User: The target is osmotically inducible protein C from Actinomycetes.

Target sequence: MHIGSESVEGVFTPGELLKIALAACTGMSSDVPLSRRLGDDYSATVEVSGTADRENELYPELNEILRVDLSAMDPEAQQRLLTVVERAIDKVCTVGRTLKAGTAINLDIDVDA

Starting binder: MLKVAFLYLYNGGYLIPVLILAFGDLVAVYFFRGGIPEDSEEVKEAIRRFEEEAEEAAEEAEEEEEEEQ

Structure prediction before any mutation:
Amino acid sequence: MHIGSESVEGVFTPGELLKIALAACTGMSSDVPLSRRLGDDYSATVEVSGTADRENELYPELNEILRVDLSAMDPEAQQRLLTVVERAIDKVCTVGRTLKAGTAINLDIDVDA
Amino acid sequence: MLKVAFLYLYNGGYLIPVLILAFGDLVAVYFFRGGIPEDSEEVKEAIRRFEEEAEEAAEEAEEEEEEEQ
């Protein structure tokens, strides 16, 4: 693929996959309220950024930006939609809610013995 | 290095094609709810804009590092 710079298709780090999962979850959680107002053919983008803390090997902060063109709506309708979208993401996005909770992870290393 | 993937996300009986871009600490997922246009100009513009944002983010990080030193 030739898009102005070199690219590597389908080769992601685990940290990138974490950000992809969060972005995908946010976008899908917003789809019902957005499609109800914009129709079934709208476009949107979710960006996720965050620098790893290499000392502690974690992301202390992840930032999301949802981008969608609402210019065809009047300002009051836009504001109502944004409120509904924010509530939907907050209640429905399992990935985001899991990260916010700091979910317990239990590891068992099973060896053939 | 810019990383690109196309795939479908499935949720409750529908598929949404997405373009996934990654560069540095920035990831973007572009949702094409109605399908990816036959003319890929929208895809090309999305990639161009993402590269621009990633470069801007890298410049801001350098400026913050200089100010802290």
């Amino acid at each position: 693929m030739h898009i102005g710079s070199e690219s590597v298709e389908g080769v992601f780090t685990p940290g990138e996959l974490l950000k992809i999962a969060l972005a995908a979850c946010t976008g899908m959680s917003s789809d019902v309220p957005l499609s109800r107002r914009l129709g079934d053919d709208y476009s949107a983008t979710v960006e996720v950024s965050g620098t790893a803390d290499r000392e502690n090997e974690l992301y202390p902060e992840l930032n999301e930006i949802l981008r969608v063109d609402l210019s065809a709506m009047d300002p009051e309708a836009q504001q109502r939609l944004l409120t509904v979208v924010e509530r939907a993401i907050d209640k429905v996005c399992t990935v985001g809610r899991t990260l916010k909770a700091g979910t317990a992870i239990n590891l068992d290393i099973d060896v053939d013995a | 290095m810019l990383k690109v993937a196309f795939l479908y996300l499935y949720n409750g009986g529908y598929l949404i094609p997405v373009l996934i871009l990654a560069f540095g600490d920035l990831v973007a997922v572009y949702f094409f709810r109605g399908g990816i246009p036959e003319d890929s100009e929208e895809v090309k513009e999305a990639i161009r804009r993402f590269e621009e944002e990633a470069e801007e983010a890298a410049e801001e990080a350098e400026e913050e590092e200089e100010e802290e030193q």

The structures, and each verdict on whether a change helps, harms or preserves binding, are computed rather than measured.

What does lysine in place of the binder's Glu63 do?

Expert: Predicted binding is unchanged. Neither side chain makes lasting contact with the target from this helix position, which may be why reversing the charge matters little. The starting design remains the current lead.

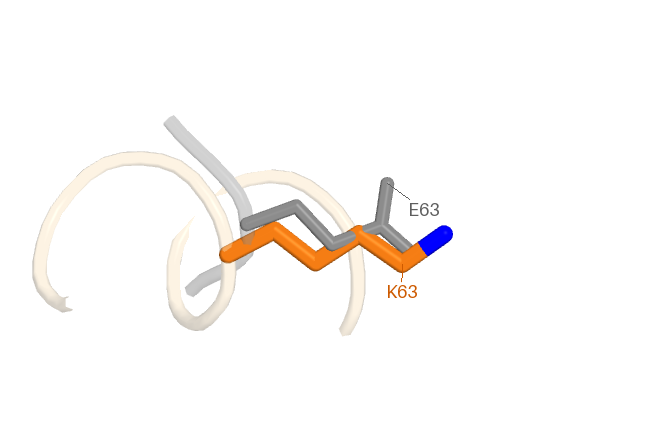
Lysine in place of binder Glu63, with the old side chain gray and the new one orange; target residues, blue in close-ups, are too distant to appear. Each close-up shows one of several predicted models, with close polar atoms joined by dashes; only those that persist from model to model count as bonds in the text.

User: What about phenylalanine in place of Met1, with asparagine in place of Phe31?

Expert: The variant scores below the current lead and is dropped. In the binder's third strand, Phe31 rests against target Ala24, Gly27, Ala44 and Val46. Asparagine keeps only the backbone hydrogen bond to Ala44. Phe1, at the binder's tip, adds contact with target Glu6. Uncovering the nonpolar patch is the likelier cost, though the changes are not separated.

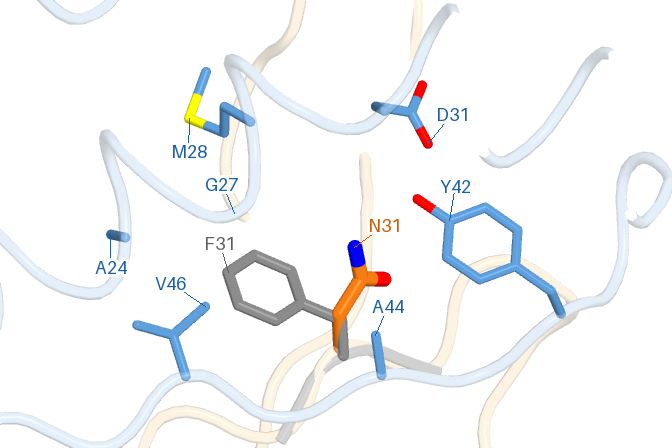
Asparagine in place of binder Phe31, near target Ala24, Gly27, Ala44 and Val46.

User: And valine in place of Leu2, alanine in place of Val27 and tryptophan in place of Tyr30?

Expert: Predicted binding holds steady, so the current lead stays. Val2 loses leucine's contacts with target Ser7 and Val8. Ala27 no longer reaches target Ile20 but keeps its backbone bond to Val48, and Trp30 lies against target Thr45 as tyrosine did. New contacts, including binder Lys3 with target Val11, may offset the losses.

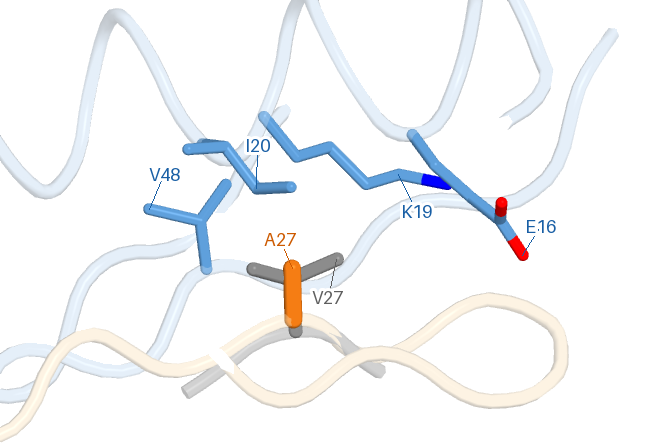
Alanine in place of binder Val27, near target Glu16, Lys19, Ile20 and Val48.

User: How does glutamate in place of Pro37 fare?

Expert: It is predicted to boost binding, and this variant becomes the current lead. Neither residue engages the target from this loop, and some contacts elsewhere disappear, so the contacts do not explain the gain.

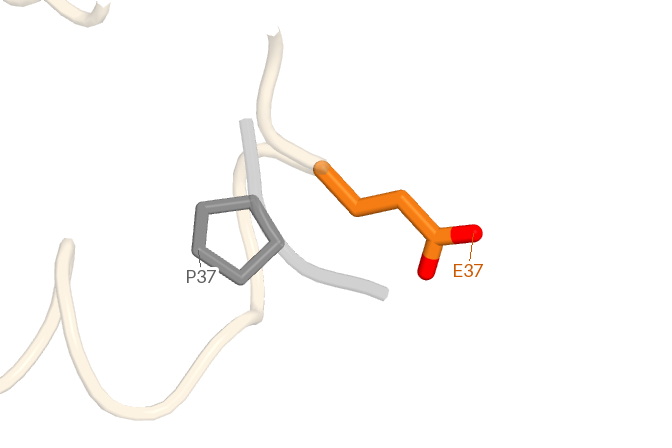
Glutamate in place of binder Pro37, with the old binder laid onto the new pose and no target residue close enough to draw.

User: What happens with isoleucine in place of Leu9?

Expert: Predicted binding is greatly reduced, and leucine stays. Both residues touch target Ala24 and Met28 from the first strand, but the binder settles differently and its Glu53 loses a salt bridge to target Arg67. Isoleucine branches nearer the backbone, so its shape may fit poorly against this target helix despite being equally hydrophobic.

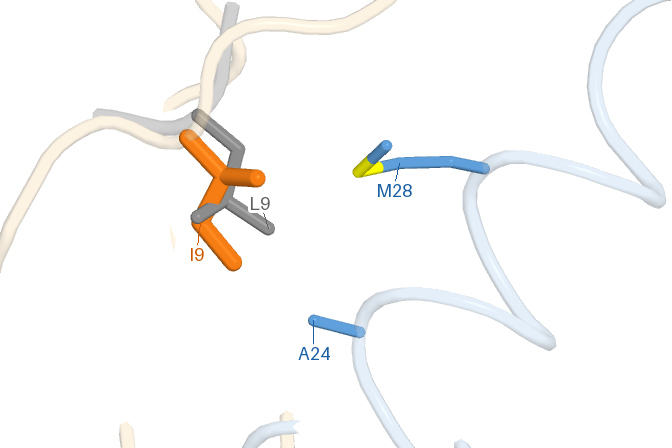
Isoleucine in place of binder Leu9, beside target Ala24 and Met28.

User: What about valine in place of Asn11, with tyrosine in place of Phe32?

Expert: This variant scores far below the current lead and is set aside. Val11 still touches target Met28, while Tyr32 meets target Asp41, where phenylalanine only grazed Tyr42 and Ser43. The binder moves, parting its Leu9 from target Met28 and its Tyr30 from target Thr45. Either change could be responsible.

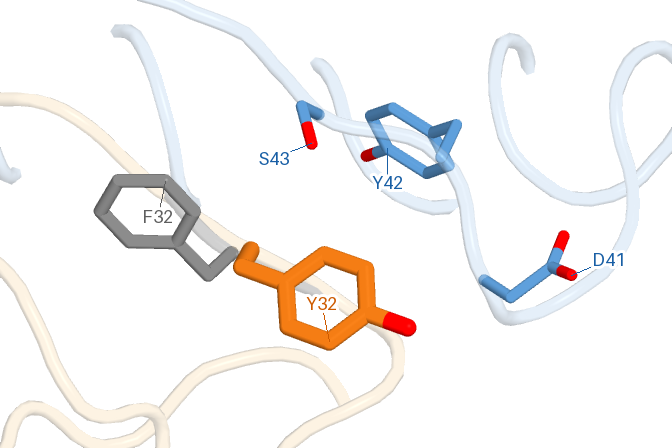
Tyrosine in place of binder Phe32, near target Asp41, Tyr42 and Ser43.

User: And lysine in place of Tyr30, with arginine in place of Ala57?

Expert: The pair is superior by the score, and both join the current lead. Lys30 keeps the contact with target Thr45. From the binder's helix, Arg57 hydrogen-bonds to target Ser49, which alanine did not reach. Binder Val4 also gains backbone bonds to target Val8 and Gly10, although binder Phe31 slips off target Val46. The added bonds may help, but neither change can be credited alone.

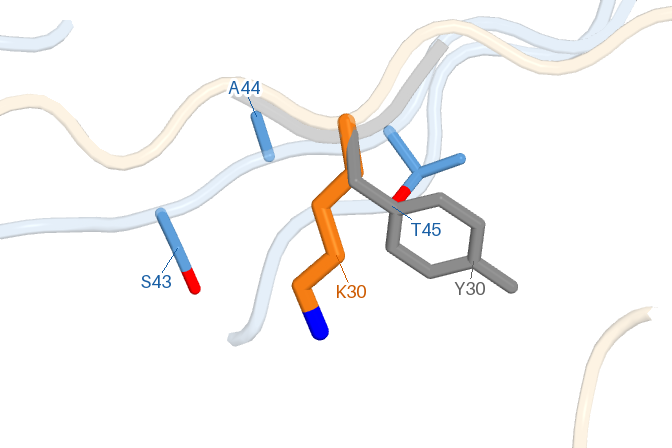
Lysine in place of binder Tyr30, beside target Ser43, Ala44 and Thr45.

User: What follows from proline in place of Ala5, serine in place of Asp25 and aspartate in place of Phe31?

Expert: Predicted binding is sharply reduced, and the changes are discarded. No reliable placement of the binder emerges, so only the old contacts offer clues. Ala5 touches target Phe12 from a strand, which proline could distort. Asp25, in a loop, hydrogen-bonds to target Lys19 and Thr51. Aspartate at 31 would put a charge against the nonpolar surface of target Ala24, Gly27 and Met28.

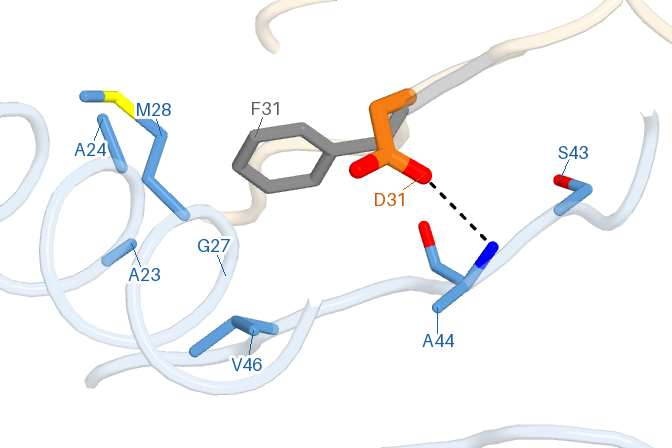
Aspartate in place of binder Phe31, with target residues including Ala24, Gly27 and Met28.

User: How about arginine in place of Val4, aspartate in place of Tyr10 and arginine in place of Glu53?

Expert: Predicted binding is improved, and all three enter the current lead. Arg4 keeps the backbone bonds to target Val8 and Gly10, and Asp10, like tyrosine, only brushes target Met28. Position 53 swaps partners: glutamate paired with target Arg67 while close to the like-charged Glu47, whereas arginine pairs with and lies against Glu47 while close to Arg67. That may be the better arrangement, but it is not tested alone.

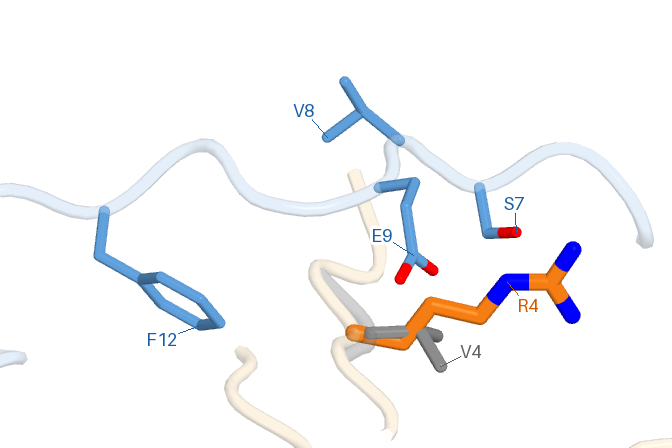
Arginine in place of binder Val4, near target Ser7, Val8, Glu9 and Phe12.

User: What does phenylalanine in place of Leu2 do?

Expert: The variant scores level with the current lead, so leucine remains. Phenylalanine makes the same contact with target Ser7 and the same backbone bond to Val8. The ring appears to add nothing here.

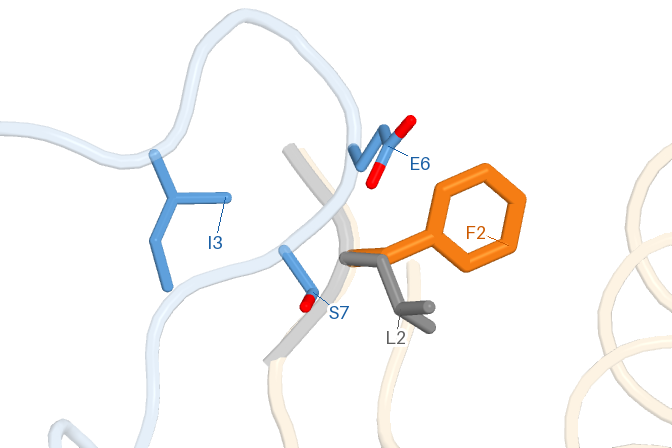
Phenylalanine in place of binder Leu2, near target Ile3, Glu6 and Ser7.

User: And glutamine in place of Asp25, isoleucine in place of Phe31 and tryptophan in place of Arg33?

Expert: Together they are predicted to diminish binding greatly, and none is kept. Gln25 still bonds to target Lys19 but loses the hydrogen bond to Thr51. Ile31 touches target Gly27 but misses Ala24 and Met28. Trp33, in the loop after the third strand, reaches target Met28 but cannot replace arginine's salt bridges to the acidic Asp31 and Asp40. The binder's first two residues also let go of the target. Any of these losses could contribute.

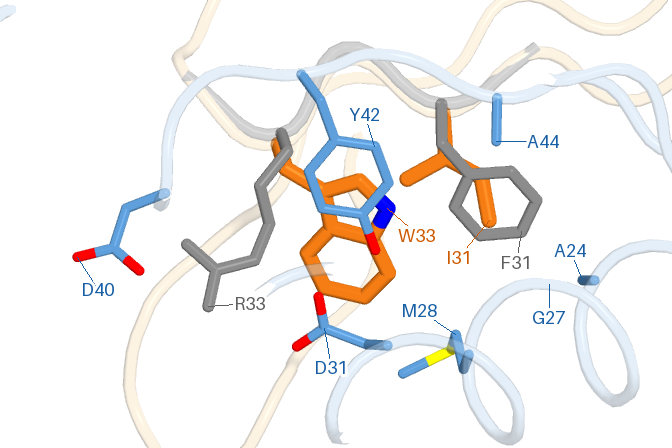
Tryptophan in place of binder Arg33 and isoleucine in place of Phe31, near target Gly27, Met28, Asp31, Asp40 and Tyr42.

User: What about glycine in place of Ala22, serine in place of Lys30 and leucine in place of Arg57?

Expert: Predicted binding is unchanged, and the current lead stands. In the second strand, Gly22 gives up most of alanine's contact with target Phe12 and Glu16. Leu57 hardly reaches target Ser49, while Ser30 gains a hydrogen bond to target Thr45. Gains and losses may cancel, or these positions may simply be tolerant.

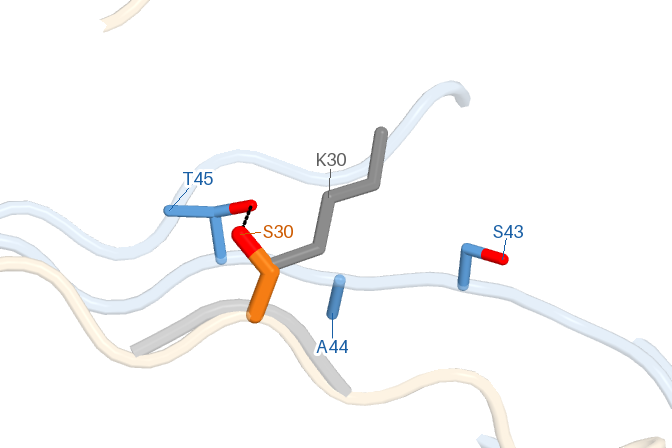
Serine in place of binder Lys30, beside target Ser43, Ala44 and Thr45.

User: How do asparagine in place of Phe6, glutamate in place of Asp25 and tyrosine in place of Phe31 fare?

Expert: The variant is far inferior by the score and is not carried forward. Asn6 loses only a glancing contact with target Glu9, though phenylalanine might support the binder's own fold. Glu25 keeps the charge but loses the hydrogen bond to target Thr51, suggesting that length matters. Tyr31 loses target Ala24 and Met28, perhaps because its hydroxyl is hard to accommodate. The blame cannot be divided among them.

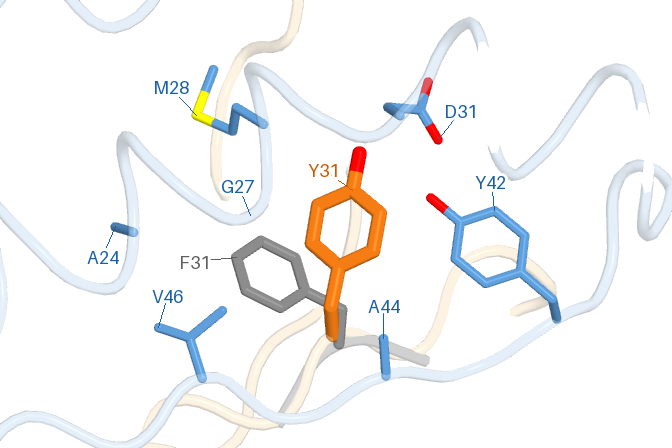
Tyrosine in place of binder Phe31, near target Ala24, Gly27 and Met28.

User: And glutamine in place of Lys3, with leucine in place of Phe31?

Expert: This pair scores below the current lead and is dropped. Gln3 hydrogen-bonds to the backbone of target Val11 but, being neutral, forfeits lysine's salt bridge to target Glu16. Leu31 is hydrophobic yet also misses target Ala24 and Met28, so the flat ring may matter. Binder Leu2 and Arg4 lose their backbone bonds to target Val8 as well.

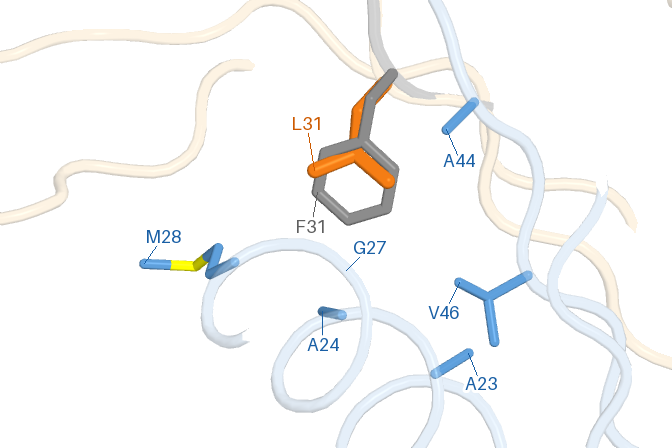
Leucine in place of binder Phe31, near target Ala23, Ala24, Gly27 and Met28.

User: What happens with leucine in place of each of Asp25, Ala28 and Lys30?

Expert: Predicted binding falls steeply, and the current lead is retained. The binder finds no dependable position, so the new contacts are unknown. Leucine cannot supply the side-chain hydrogen bonding of Asp25. Ala28 and Lys30 only skim the target strand around Thr45, and extra bulk at 28 might crowd it. Position 30 has accepted varied residues, making it the weaker suspect.

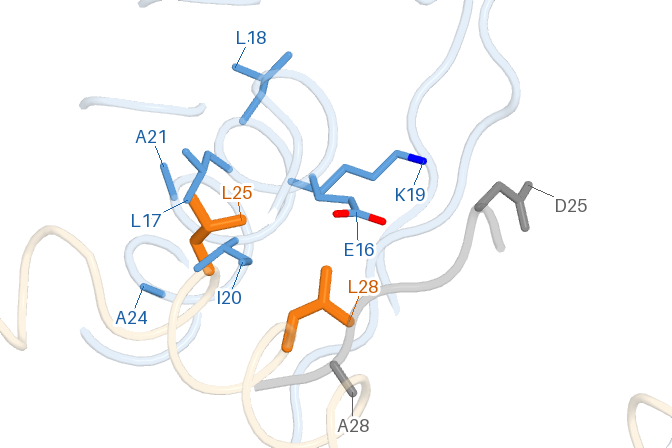
Leucine in place of binder Asp25 and Ala28, with the variant laid onto the earlier design's pose near target Glu16, Lys19, Ile20 and Ala24.

User: What about glutamate in place of Asp10?

Expert: It is predicted to diminish binding, so aspartate stays. Both residues make only marginal contact with target Met28. Farther away, binder Met1 and Leu2 release target Ser7 and Val8, while binder Lys3 and Arg4 gain bonds to target Val11 and Glu9. That rearrangement may be the cost, but the local contacts do not explain it.

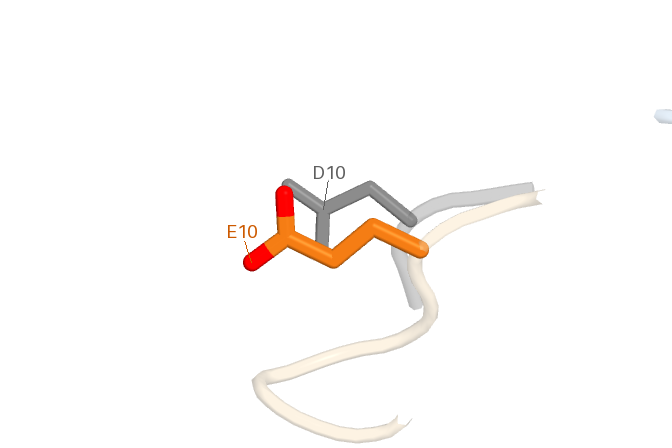
Glutamate in place of binder Asp10, with no target residue close enough to draw.

User: Which design comes out best, and what does this target want from a binder?

Expert: The best carries Arg4, Asp10, Lys30, Glu37, Arg53 and Arg57. It scores far above the starting design, with a confidently predicted interface.

Final binder: MLKRAFLYLDNGGYLIPVLILAFGDLVAVKFFRGGIEEDSEEVKEAIRRFEERAEERAEEAEEEEEEEQ

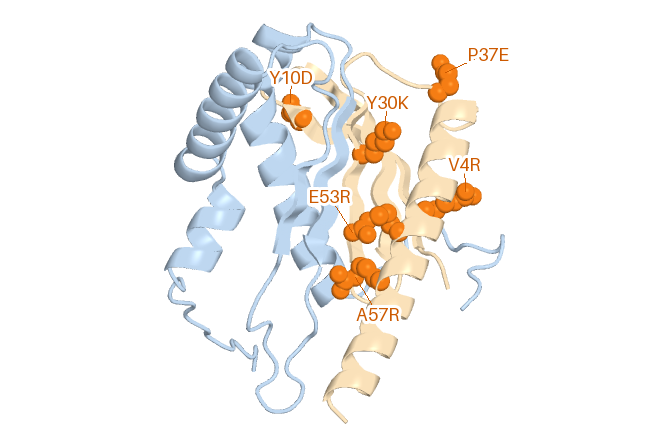
The final complex, with the target pale blue, the binder pale orange and side chains that differ from the start as orange spheres.

The predictions favor backbone pairing along two target segments: binder positions 2 and 4 with target Val8 and Gly10, and binder positions 27, 29, 31 and 33 with target Val48, Val46, Ala44 and Tyr42. Between them, they favor nonpolar side chains, with binder Ala5 and Ile20 against target Phe12, and binder Val27 and Val29 against the target helix. Binder Leu9 and Phe31 cover target Ala24 and Met28, where shape seems to count as much as hydrophobicity.

Around this core, they favor matched polar partners: binder Lys3 with target Glu16, binder Asp25 with target Lys19 and Thr51, binder Arg33 with target Asp31 and Asp40, and possibly binder Arg53 with target Glu47. Binder positions 2, 30 and 63 look tolerant, while glutamate at 37 is favored without an evident contact.

The predictions argue against isoleucine at binder position 9 and glutamate at 10, each tested alone. They also discourage changing Asn11 and Phe32 together, or replacing Asp25, Phe31, Lys3 or Arg33, although those replacements always come with other changes.